# Nanobody edits against DNA-directed RNA polymerase subunit beta

The target was DNA-directed RNA polymerase subunit beta from *Nocardia cyriacigeorgica*, possibly a single domain of it.

Target sequence: MTLLQVCQSVHEVVYVYRHRFGFPVEVVADRPLLITGRDMTAVSMPQPLGRVVRDHLVRAGVASVPVITHLKHPRWIFLVGLDRPTDTPSSGMLAAFGVDVVRADKRVWLPHLYASVGWRWESEPHPMSPSGRPAVPVRAELLTTTRAVVEL

Starting nanobody and first template, numbered sequentially: QVQLVESGGGLVQAGGSLRLSCAASGFTVSKNNMRWYRQAPGKEREWVAAILVEIGKTYYADSVKGRFTISRDNAKNTVYLQMNSLKPEDTAVYYCNVAMLDSSGRVQYYWGQGTQVTVSA

Predicted complex (target, then binder):
């Protein structure tokens, strides 16, 4: 069982997010939210595209590719890190394929308990590195991979 | 030598239909993402539709969703654009396109010469 699978309360889930994964988490109405714009943000895309993009990242040796999904919203939300916090690349041509680059200072719902209805992990994050940085792919690498998938 | 040749354009009244063809040679259509673009006079070339092989799905610009369908015939190495419910705004030269890696790992884009579609009111 994973770190999240053994959690029995929202308090335990939030502890894992903050202190094991290194996520910037806010709690609203007993629900965890990821705060975008510092070390982390998100990129969402339709599930069929997301599945291929994740497979390419894994084959390229990216060990931790955290993905959130919801049964009623067939989109994959990739959690990603930033190279340069001052620049946000636009989706550009990727917007036509349903890719949305989440802006800074937004809130992304995180899964809370495995038995709960709603948002769930398609791919769980790995624990943060000893440096304290979240184990997520770099946004630029994700977007470059996505562009290659739709162009090539 | 990679080559793309579009055909099937013409003059049609609003509400009509046309089917464009893109005959490909020098590569296999079934193994490459294929795209249609169009360019109206005085405007930049815009993307219209794509068929993505690895995903196995087709994609469309919002302006053509529900009216246009991209498809392929692998035996003929040909890509099609079925255009229904045509509007004067669809008037343009239509191009098919493929992107491939060259021997140096650089992306090369190949374009046909295009086929004119004119939709009268």
């Amino acid at each position: 069982m994973t770190l999240l699978q053994v959690c029995q309360s929202v308090h335990e889930v939030v502890y894992v997010y903050r202190h094991r994964f290194g996520f910037p988490v806010e709690v609203v109405a007993d629900r965890p939210l990821l705060i975008t714009g510092r070390d982390m943000t998100a990129v969402s895309m339709p599930q069929p595209l997301g599945r291929v993009v994740r497979d390419h990242l894994v084959r390229a040796g990216v060990a931790s590719v955290p993905v959130i999904t919801h049964l009623k919203h067939p989109r994959w939300i990739f959690l990603v890190g930033l190279d340069r916090p001052t620049d946000t690349p636009s989706s550009g041509m990727l917007a036509a394929f349903g890719v949305d680059v989440v802006r800074a200072d937004k809130r992304v719902w995180l899964p809370h308990l495995y038995a709960s209805v709603g948002w769930r992990w398609e791919s769980e994050p790995h624990p943060m590195s000893p440096s304290g940085r979240p184990a997520v792919p770099v946004r630029a690498e994700l977007l470059t991979t996505t562009r290659a998938v739709v162009e090539l | 030598q990679v080559q793309l040749v579009e055909s099937g354009g013409g003059l049609v009244q609003a509400g009509g239909s046309l089917r464009l063809s893109c005959a490909a040679s020098g590569f296999t259509v079934s193994k490459n993402n294929m795209r249609w673009y169009r360019q109206a006079p005085g405007k930049e070339r815009e993307w219209v539709a794509a068929i993505l092989v690895e995903i196995g799905k087709t994609y469309y610009a919002d302006s053509v969703k529900g009216r246009f369908t991209i498809s392929r015939d692998n035996a003929k190495n040909t890509v099609y654009l079925q255009m229904n419910s045509l509007k004067p705004e669809d008037t343009a030269v239509y191009y098919c396109n493929v992107a491939m890696l060259d021997s140096s790992g650089r992306v090369q884009y190949y374009w046909g010469q295009g086929t004119q579609v004119t939709v009268s009111a």

All structures and binding outcomes were computed, and none was measured experimentally.

## Alanine 50 to leucine, alanine 99 to lysine, tyrosine 109 to histidine

The binder's Ala50 (CDR2) rested against target Phe97. In CDR3, Ala99 grazed target Glu151 and Leu152, and Tyr109 hydrogen-bonded to Glu151. In the model, these edits appeared to impair binding severely. No reliable pose emerged, and no single edit could be blamed.

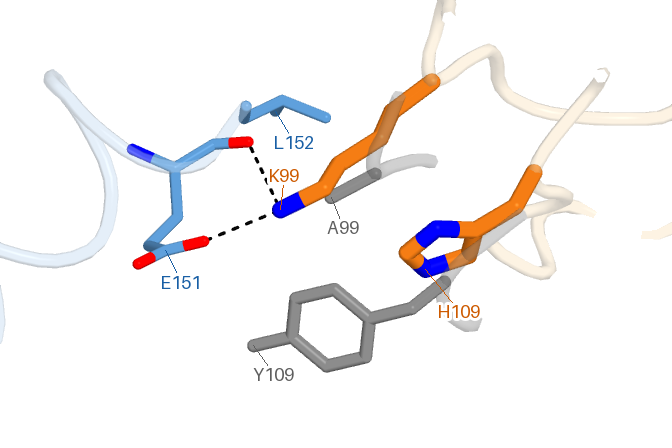
Alanine 99 to lysine and tyrosine 109 to histidine near Glu151 and Leu152, with old side chains gray, new ones orange and target residues blue. Throughout, dashed lines are the polar contacts of just the one model drawn; the discussion ignores those that don't recur across predictions.

## Arginine 35 to valine, tyrosine 59 to glycine, leucine 101 to isoleucine

Arg35 (CDR1) hydrogen-bonded to the backbone of target Glu151, while Tyr59 (CDR2) and Leu101 (CDR3) contacted target Phe97 and Leu152, respectively. This mutant was predicted to underperform the template by far. Its placement was uncertain, perhaps because a hydrogen-bond donor and an aromatic ring were removed together.

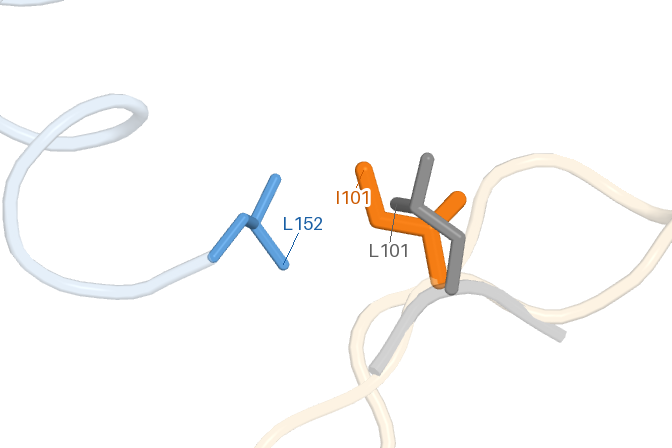
Leucine 101 to isoleucine beside target Leu152, overlaid on the template's pose.

## Arginine 35 to histidine, glutamate 54 to phenylalanine, isoleucine 55 to leucine

Arg35 bonded to the target's Glu151 backbone. In CDR2, Glu54 touched target Val52 and hydrogen-bonded to His56, and Ile55 lay against target Pro48, Leu49 and Val52. After these edits, the binder was predicted to bind more tightly, and it became the template.

His35 bonded to the target's Val150 backbone and touched Glu151. Phe54 met target Val52 and Val149, while Leu55 kept Pro48 and Leu49. The binder's framework Trp47 gained target Met93, and its Lys57 left Pro48. A ring may have suited this nonpolar patch better than a carboxylate, although no edit was isolated.

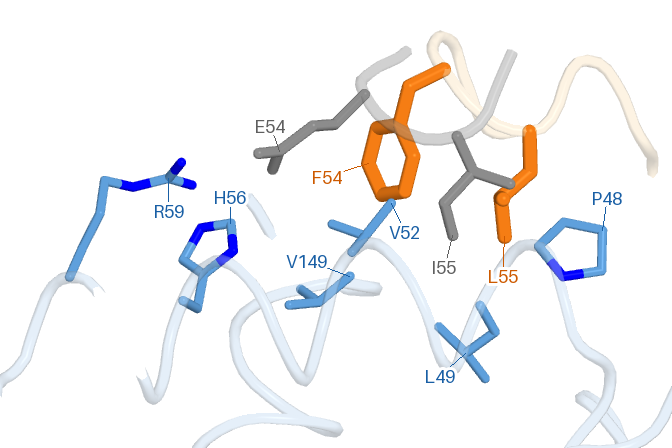
Glutamate 54 to phenylalanine and isoleucine 55 to leucine near target Pro48, Leu49, Val52, His56 and Val149.

## Histidine 35 to arginine, leucine 55 to isoleucine, methionine 100 to alanine

His35 engaged target Val150 and Glu151, Leu55 touched target Pro48 and Leu49, and Met100 (CDR3) brushed target Leu152. Predicted binding trailed the template's by a wide margin. No dependable pose was found, so contacts could not separate the two reversions from the loss of methionine.

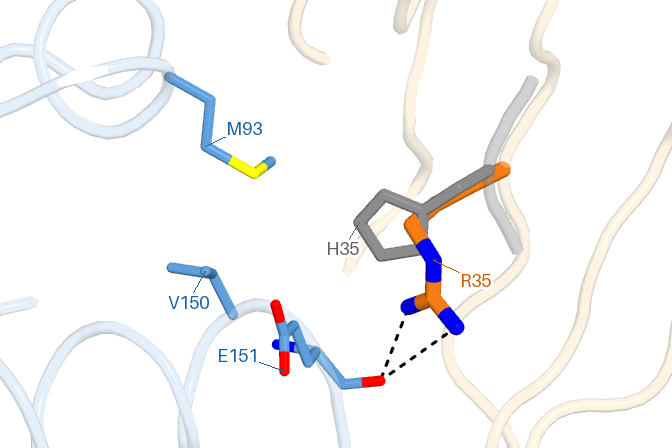
Histidine 35 to arginine near target Met93, Val150 and Glu151.

## Asparagine 33 to threonine, leucine 52 to alanine, leucine 55 to glycine

Asn33 (CDR1) hydrogen-bonded to the backbone of target Val149 and Val150 and touched Leu152. Leu52 (CDR2) contacted target Phe97 and Val150, and Leu55 contacted target Pro48 and Leu49. Swapped into the template, the edits sharply weakened predicted binding.

Thr33 bonded to the target's Leu152 backbone instead, and His35 gained a bond to that of Glu151. Ala52 and Gly55 made no lasting contact, while binder Ala50 and Phe54 lost target Phe97 and Val52, respectively. The smaller residues probably left the hydrophobic surface poorly covered.

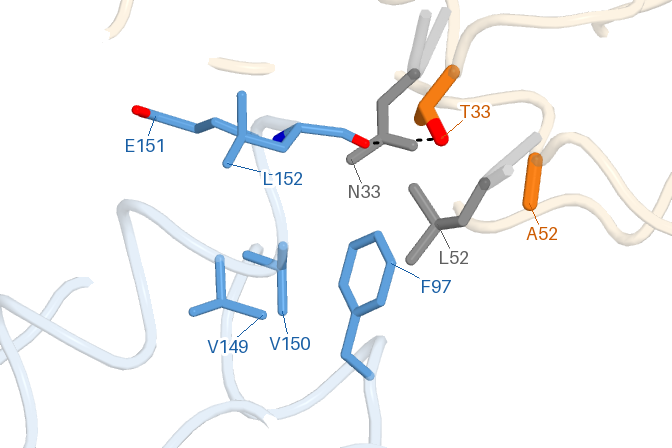
Asparagine 33 to threonine and leucine 52 to alanine near target Phe97 and Val149 through Leu152.

## Leucine 55 to aspartate

Leu55 lay against target Pro48 and Leu49. For this mutant, binding was expected to be stronger than the template's, and the edit was carried forward. Asp55 made no persistent target contact, but binder Phe54 now reached Pro48. A polar residue facing solvent may have let the neighboring ring settle onto the patch.

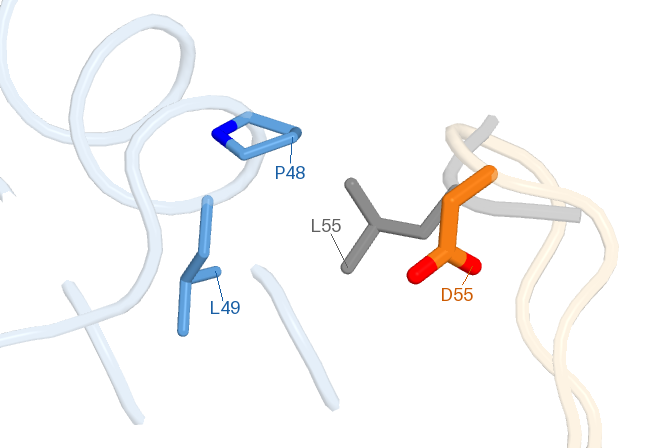
Leucine 55 to aspartate near target Pro48 and Leu49.

## Histidine 35 to tyrosine

His35 hydrogen-bonded to the target's Val150 backbone. As modeled, tyrosine appeared to impair binding greatly. The mutant had no reliable pose, possibly because the longer, rigid side chain could not position its hydroxyl to make that bond.

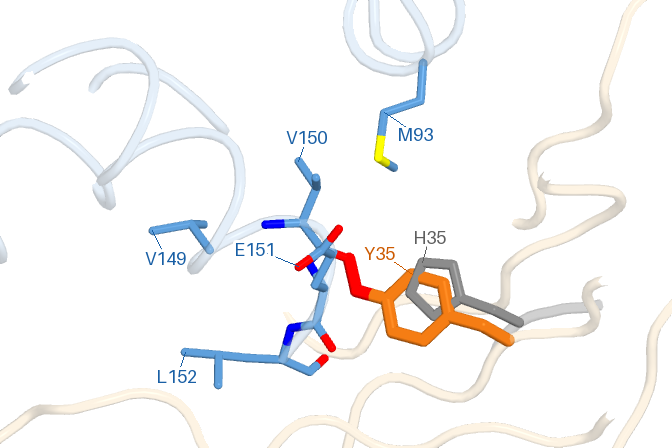
Histidine 35 to tyrosine near target Met93 and Val149 through Leu152.

## Asparagine 33 to serine, phenylalanine 54 to methionine, alanine 99 to lysine

Asn33 bonded to the backbone of target Val149 and Val150, Phe54 covered target Pro48, Leu49 and Val52, and Ala99 grazed target Glu151 and Leu152. This mutant fell far short of the template in predicted binding.

Ser33, like threonine earlier, bonded to the target's Leu152 backbone instead, and Met54 lost Val52. Lys99 touched Glu151, but binder Val107 and Tyr109 lost their packing against Leu152 and Glu151, respectively. Losing asparagine's paired bonds and crowding CDR3 may both have contributed.

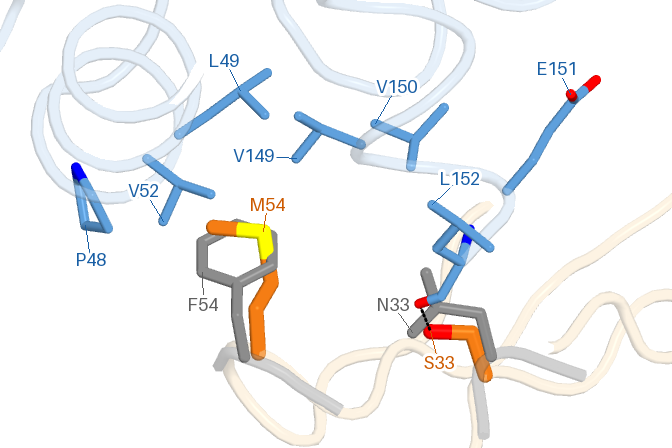
Asparagine 33 to serine and phenylalanine 54 to methionine near target Pro48, Leu49, Val52 and Val149 through Leu152.

## Tyrosine 59 to leucine

Tyr59 rested against target Phe97. After this edit, the binder was predicted to bind much more loosely. It adopted a different pose, with Leu59 against target Glu12 and Tyr15, suggesting that the aromatic pairing had helped hold the original orientation.

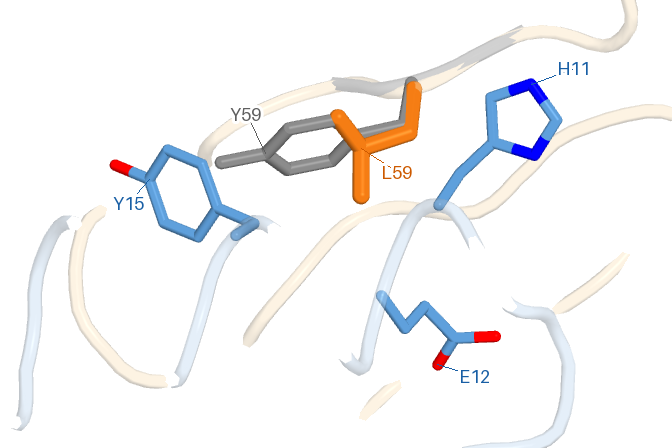
Tyrosine 59 to leucine near target His11, Glu12 and Tyr15, with the template overlaid on the mutant's pose.

## Asparagine 33 to phenylalanine, leucine 52 to isoleucine, alanine 99 to valine

Asn33 bonded to the backbone of target Val149 and Val150, Leu52 touched target Phe97 and Val150, and Ala99 lay at the edge of target Glu151 and Leu152. Computed binding lagged far behind the template's. The pose was unresolved. Phenylalanine's side chain cannot reproduce asparagine's hydrogen bonds, although either β-branched replacement might also have fitted poorly.

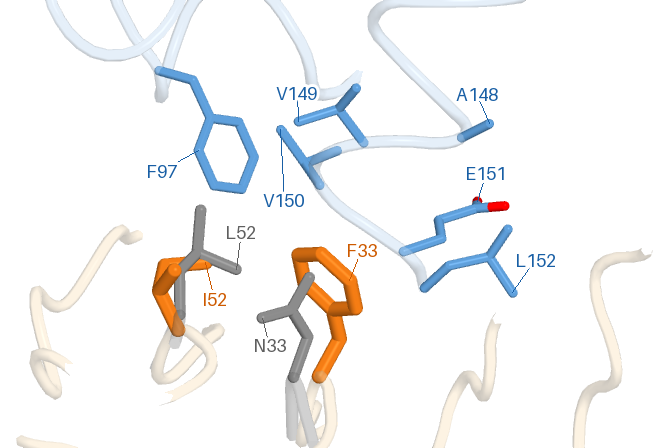
Asparagine 33 to phenylalanine and leucine 52 to isoleucine near target Phe97 and Ala148 through Leu152, overlaid on the template's pose.

## Leucine 101 to valine

Leu101 contacted target Leu152. Introduced into the template, valine markedly reduced predicted binding. Val101 still touched Leu152, but binder Tyr109 no longer packed against target Glu151. The shorter side chain may have shifted CDR3, although the contacts only partly explained so large a drop.

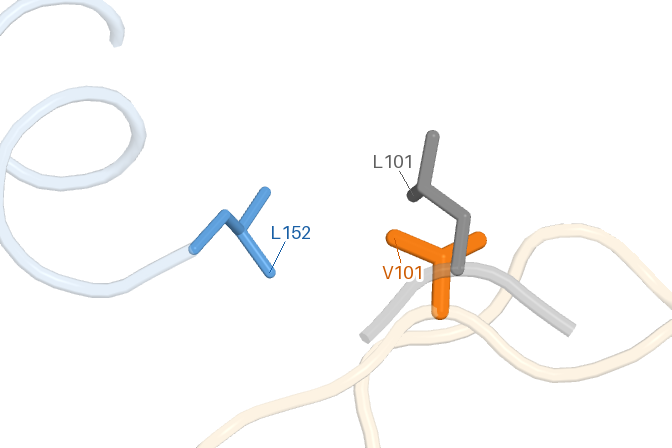
Leucine 101 to valine beside target Leu152.

## Tyrosine 59 to methionine, alanine 99 to lysine, methionine 100 to isoleucine

Tyr59 contacted target Phe97, Ala99 lightly touched target Glu151 and Leu152, and Met100 brushed Leu152. Binding was expected to be far weaker than the template's. No credible pose emerged. Removing the ring at position 59 might have sufficed, given the leucine result, but the CDR3 edits could also have mattered.

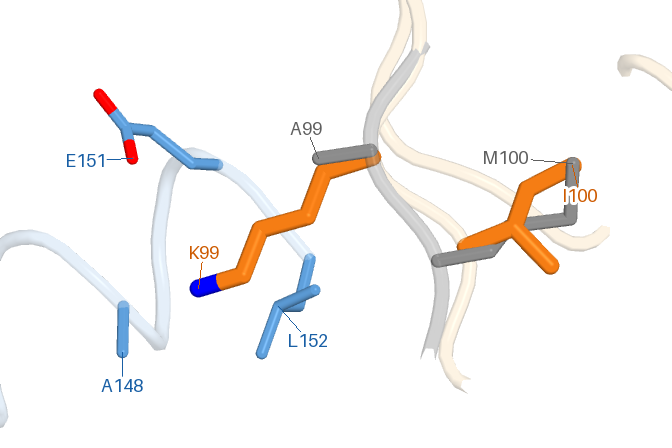
Alanine 99 to lysine and methionine 100 to isoleucine near target Ala148, Glu151 and Leu152, overlaid on the template's pose.

## Leucine 52 to tyrosine

Leu52 sat against target Phe97 and Val150. In the model, this edit appeared to damage binding severely. The mutant could not be placed reliably, perhaps because the ring was too bulky for the space.

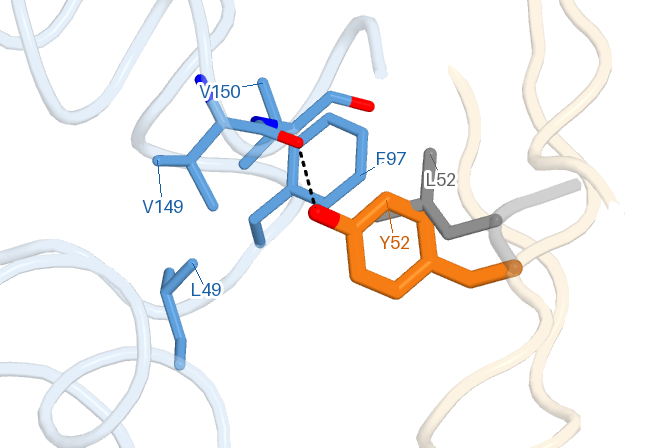
Leucine 52 to tyrosine near target Leu49, Phe97, Val149 and Val150.

## Phenylalanine 54 to leucine

Phe54 covered target Pro48, Leu49 and Val52. This mutant roughly matched the template in predicted binding and was not carried forward. Leu54 kept Pro48 and Leu49 but lost Val52, suggesting that nonpolar bulk mattered more here than aromaticity.

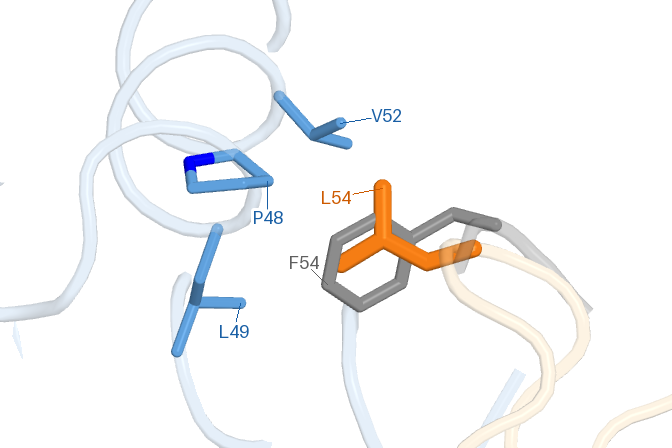
Phenylalanine 54 to leucine near target Pro48, Leu49 and Val52.

## Leucine 52 to phenylalanine

Leu52 contacted target Phe97 and Val150. With phenylalanine there, the binder was expected to bind far more weakly. As with tyrosine, no dependable pose was found, which pointed to the ring's size or shape rather than the hydroxyl.

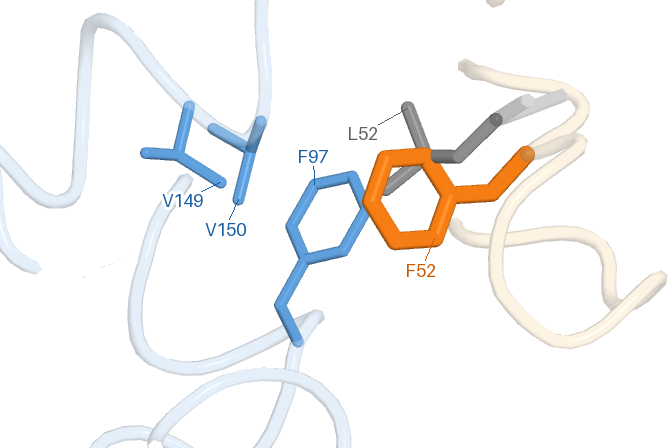
Leucine 52 to phenylalanine near target Phe97, Val149 and Val150.

## Phenylalanine 54 to tyrosine, tyrosine 59 to tryptophan, tyrosine 109 to tryptophan

Phe54 touched target Pro48, Leu49 and Val52, Tyr59 touched target Phe97, and Tyr109 both packed against and hydrogen-bonded to target Glu151. Predicted binding fell far below the template's.

Tyr54 kept the same partners, Trp59 added target Ala96, and Trp109 touched Glu151 without bonding to it. The lost bond or the added bulk may have been responsible, but the edits were not separated.

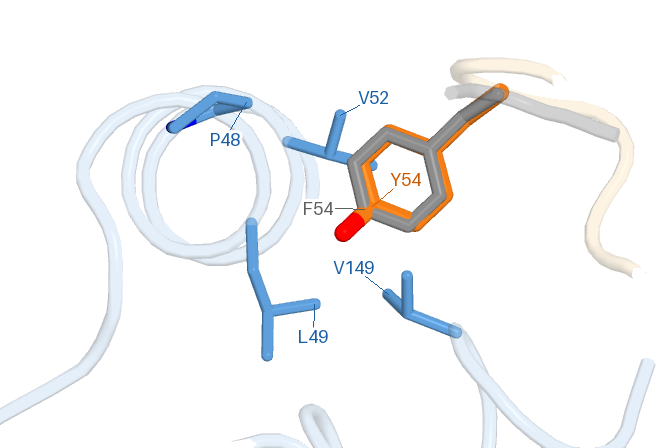
Phenylalanine 54 to tyrosine near target Pro48, Leu49, Val52 and Val149.

## Final design and target preferences

The best design carried arginine 35 to histidine, glutamate 54 to phenylalanine and isoleucine 55 to aspartate, the last by way of leucine. It was predicted to bind far better than the starting nanobody, with moderate confidence in the interface.

Final sequence: QVQLVESGGGLVQAGGSLRLSCAASGFTVSKNNMHWYRQAPGKEREWVAAILVFDGKTYYADSVKGRFTISRDNAKNTVYLQMNSLKPEDTAVYYCNVAMLDSSGRVQYYWGQGTQVTVSA

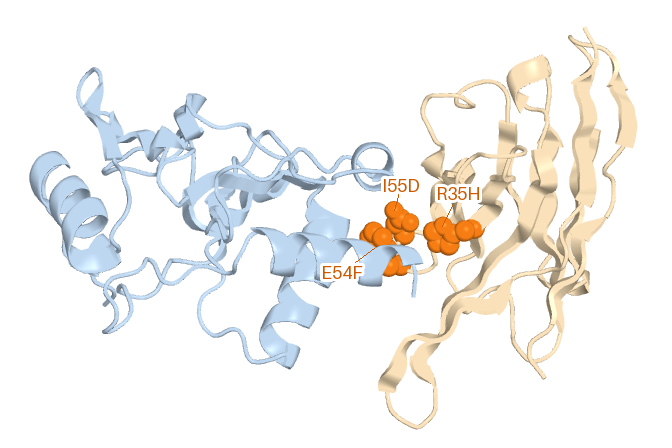
The final complex, with the target pale blue, the binder pale orange and side chains that differ from the start as orange spheres.

The predictions favored polar partners for the end of the target chain: binder Asn33 and His35 for the Val149 and Val150 backbone, and Tyr109 for Glu151. Binder Leu101 and Val107 covered target Leu152.

On the nonpolar surface, they favored binder Trp47, Ala50, Leu52 and Tyr59 around target Phe97, although Trp47 was never varied and Ala50 never alone. The target's Pro48, Leu49 and Val52 patch suited phenylalanine or leucine at binder position 54, with aspartate preferred to leucine at 55.

Single edits argued against aromatic rings at binder position 52, tyrosine at 35, leucine at 59 and valine at 101. Replacing binder Asn33 or enlarging Ala99 was also disfavored, but only in combination with other edits.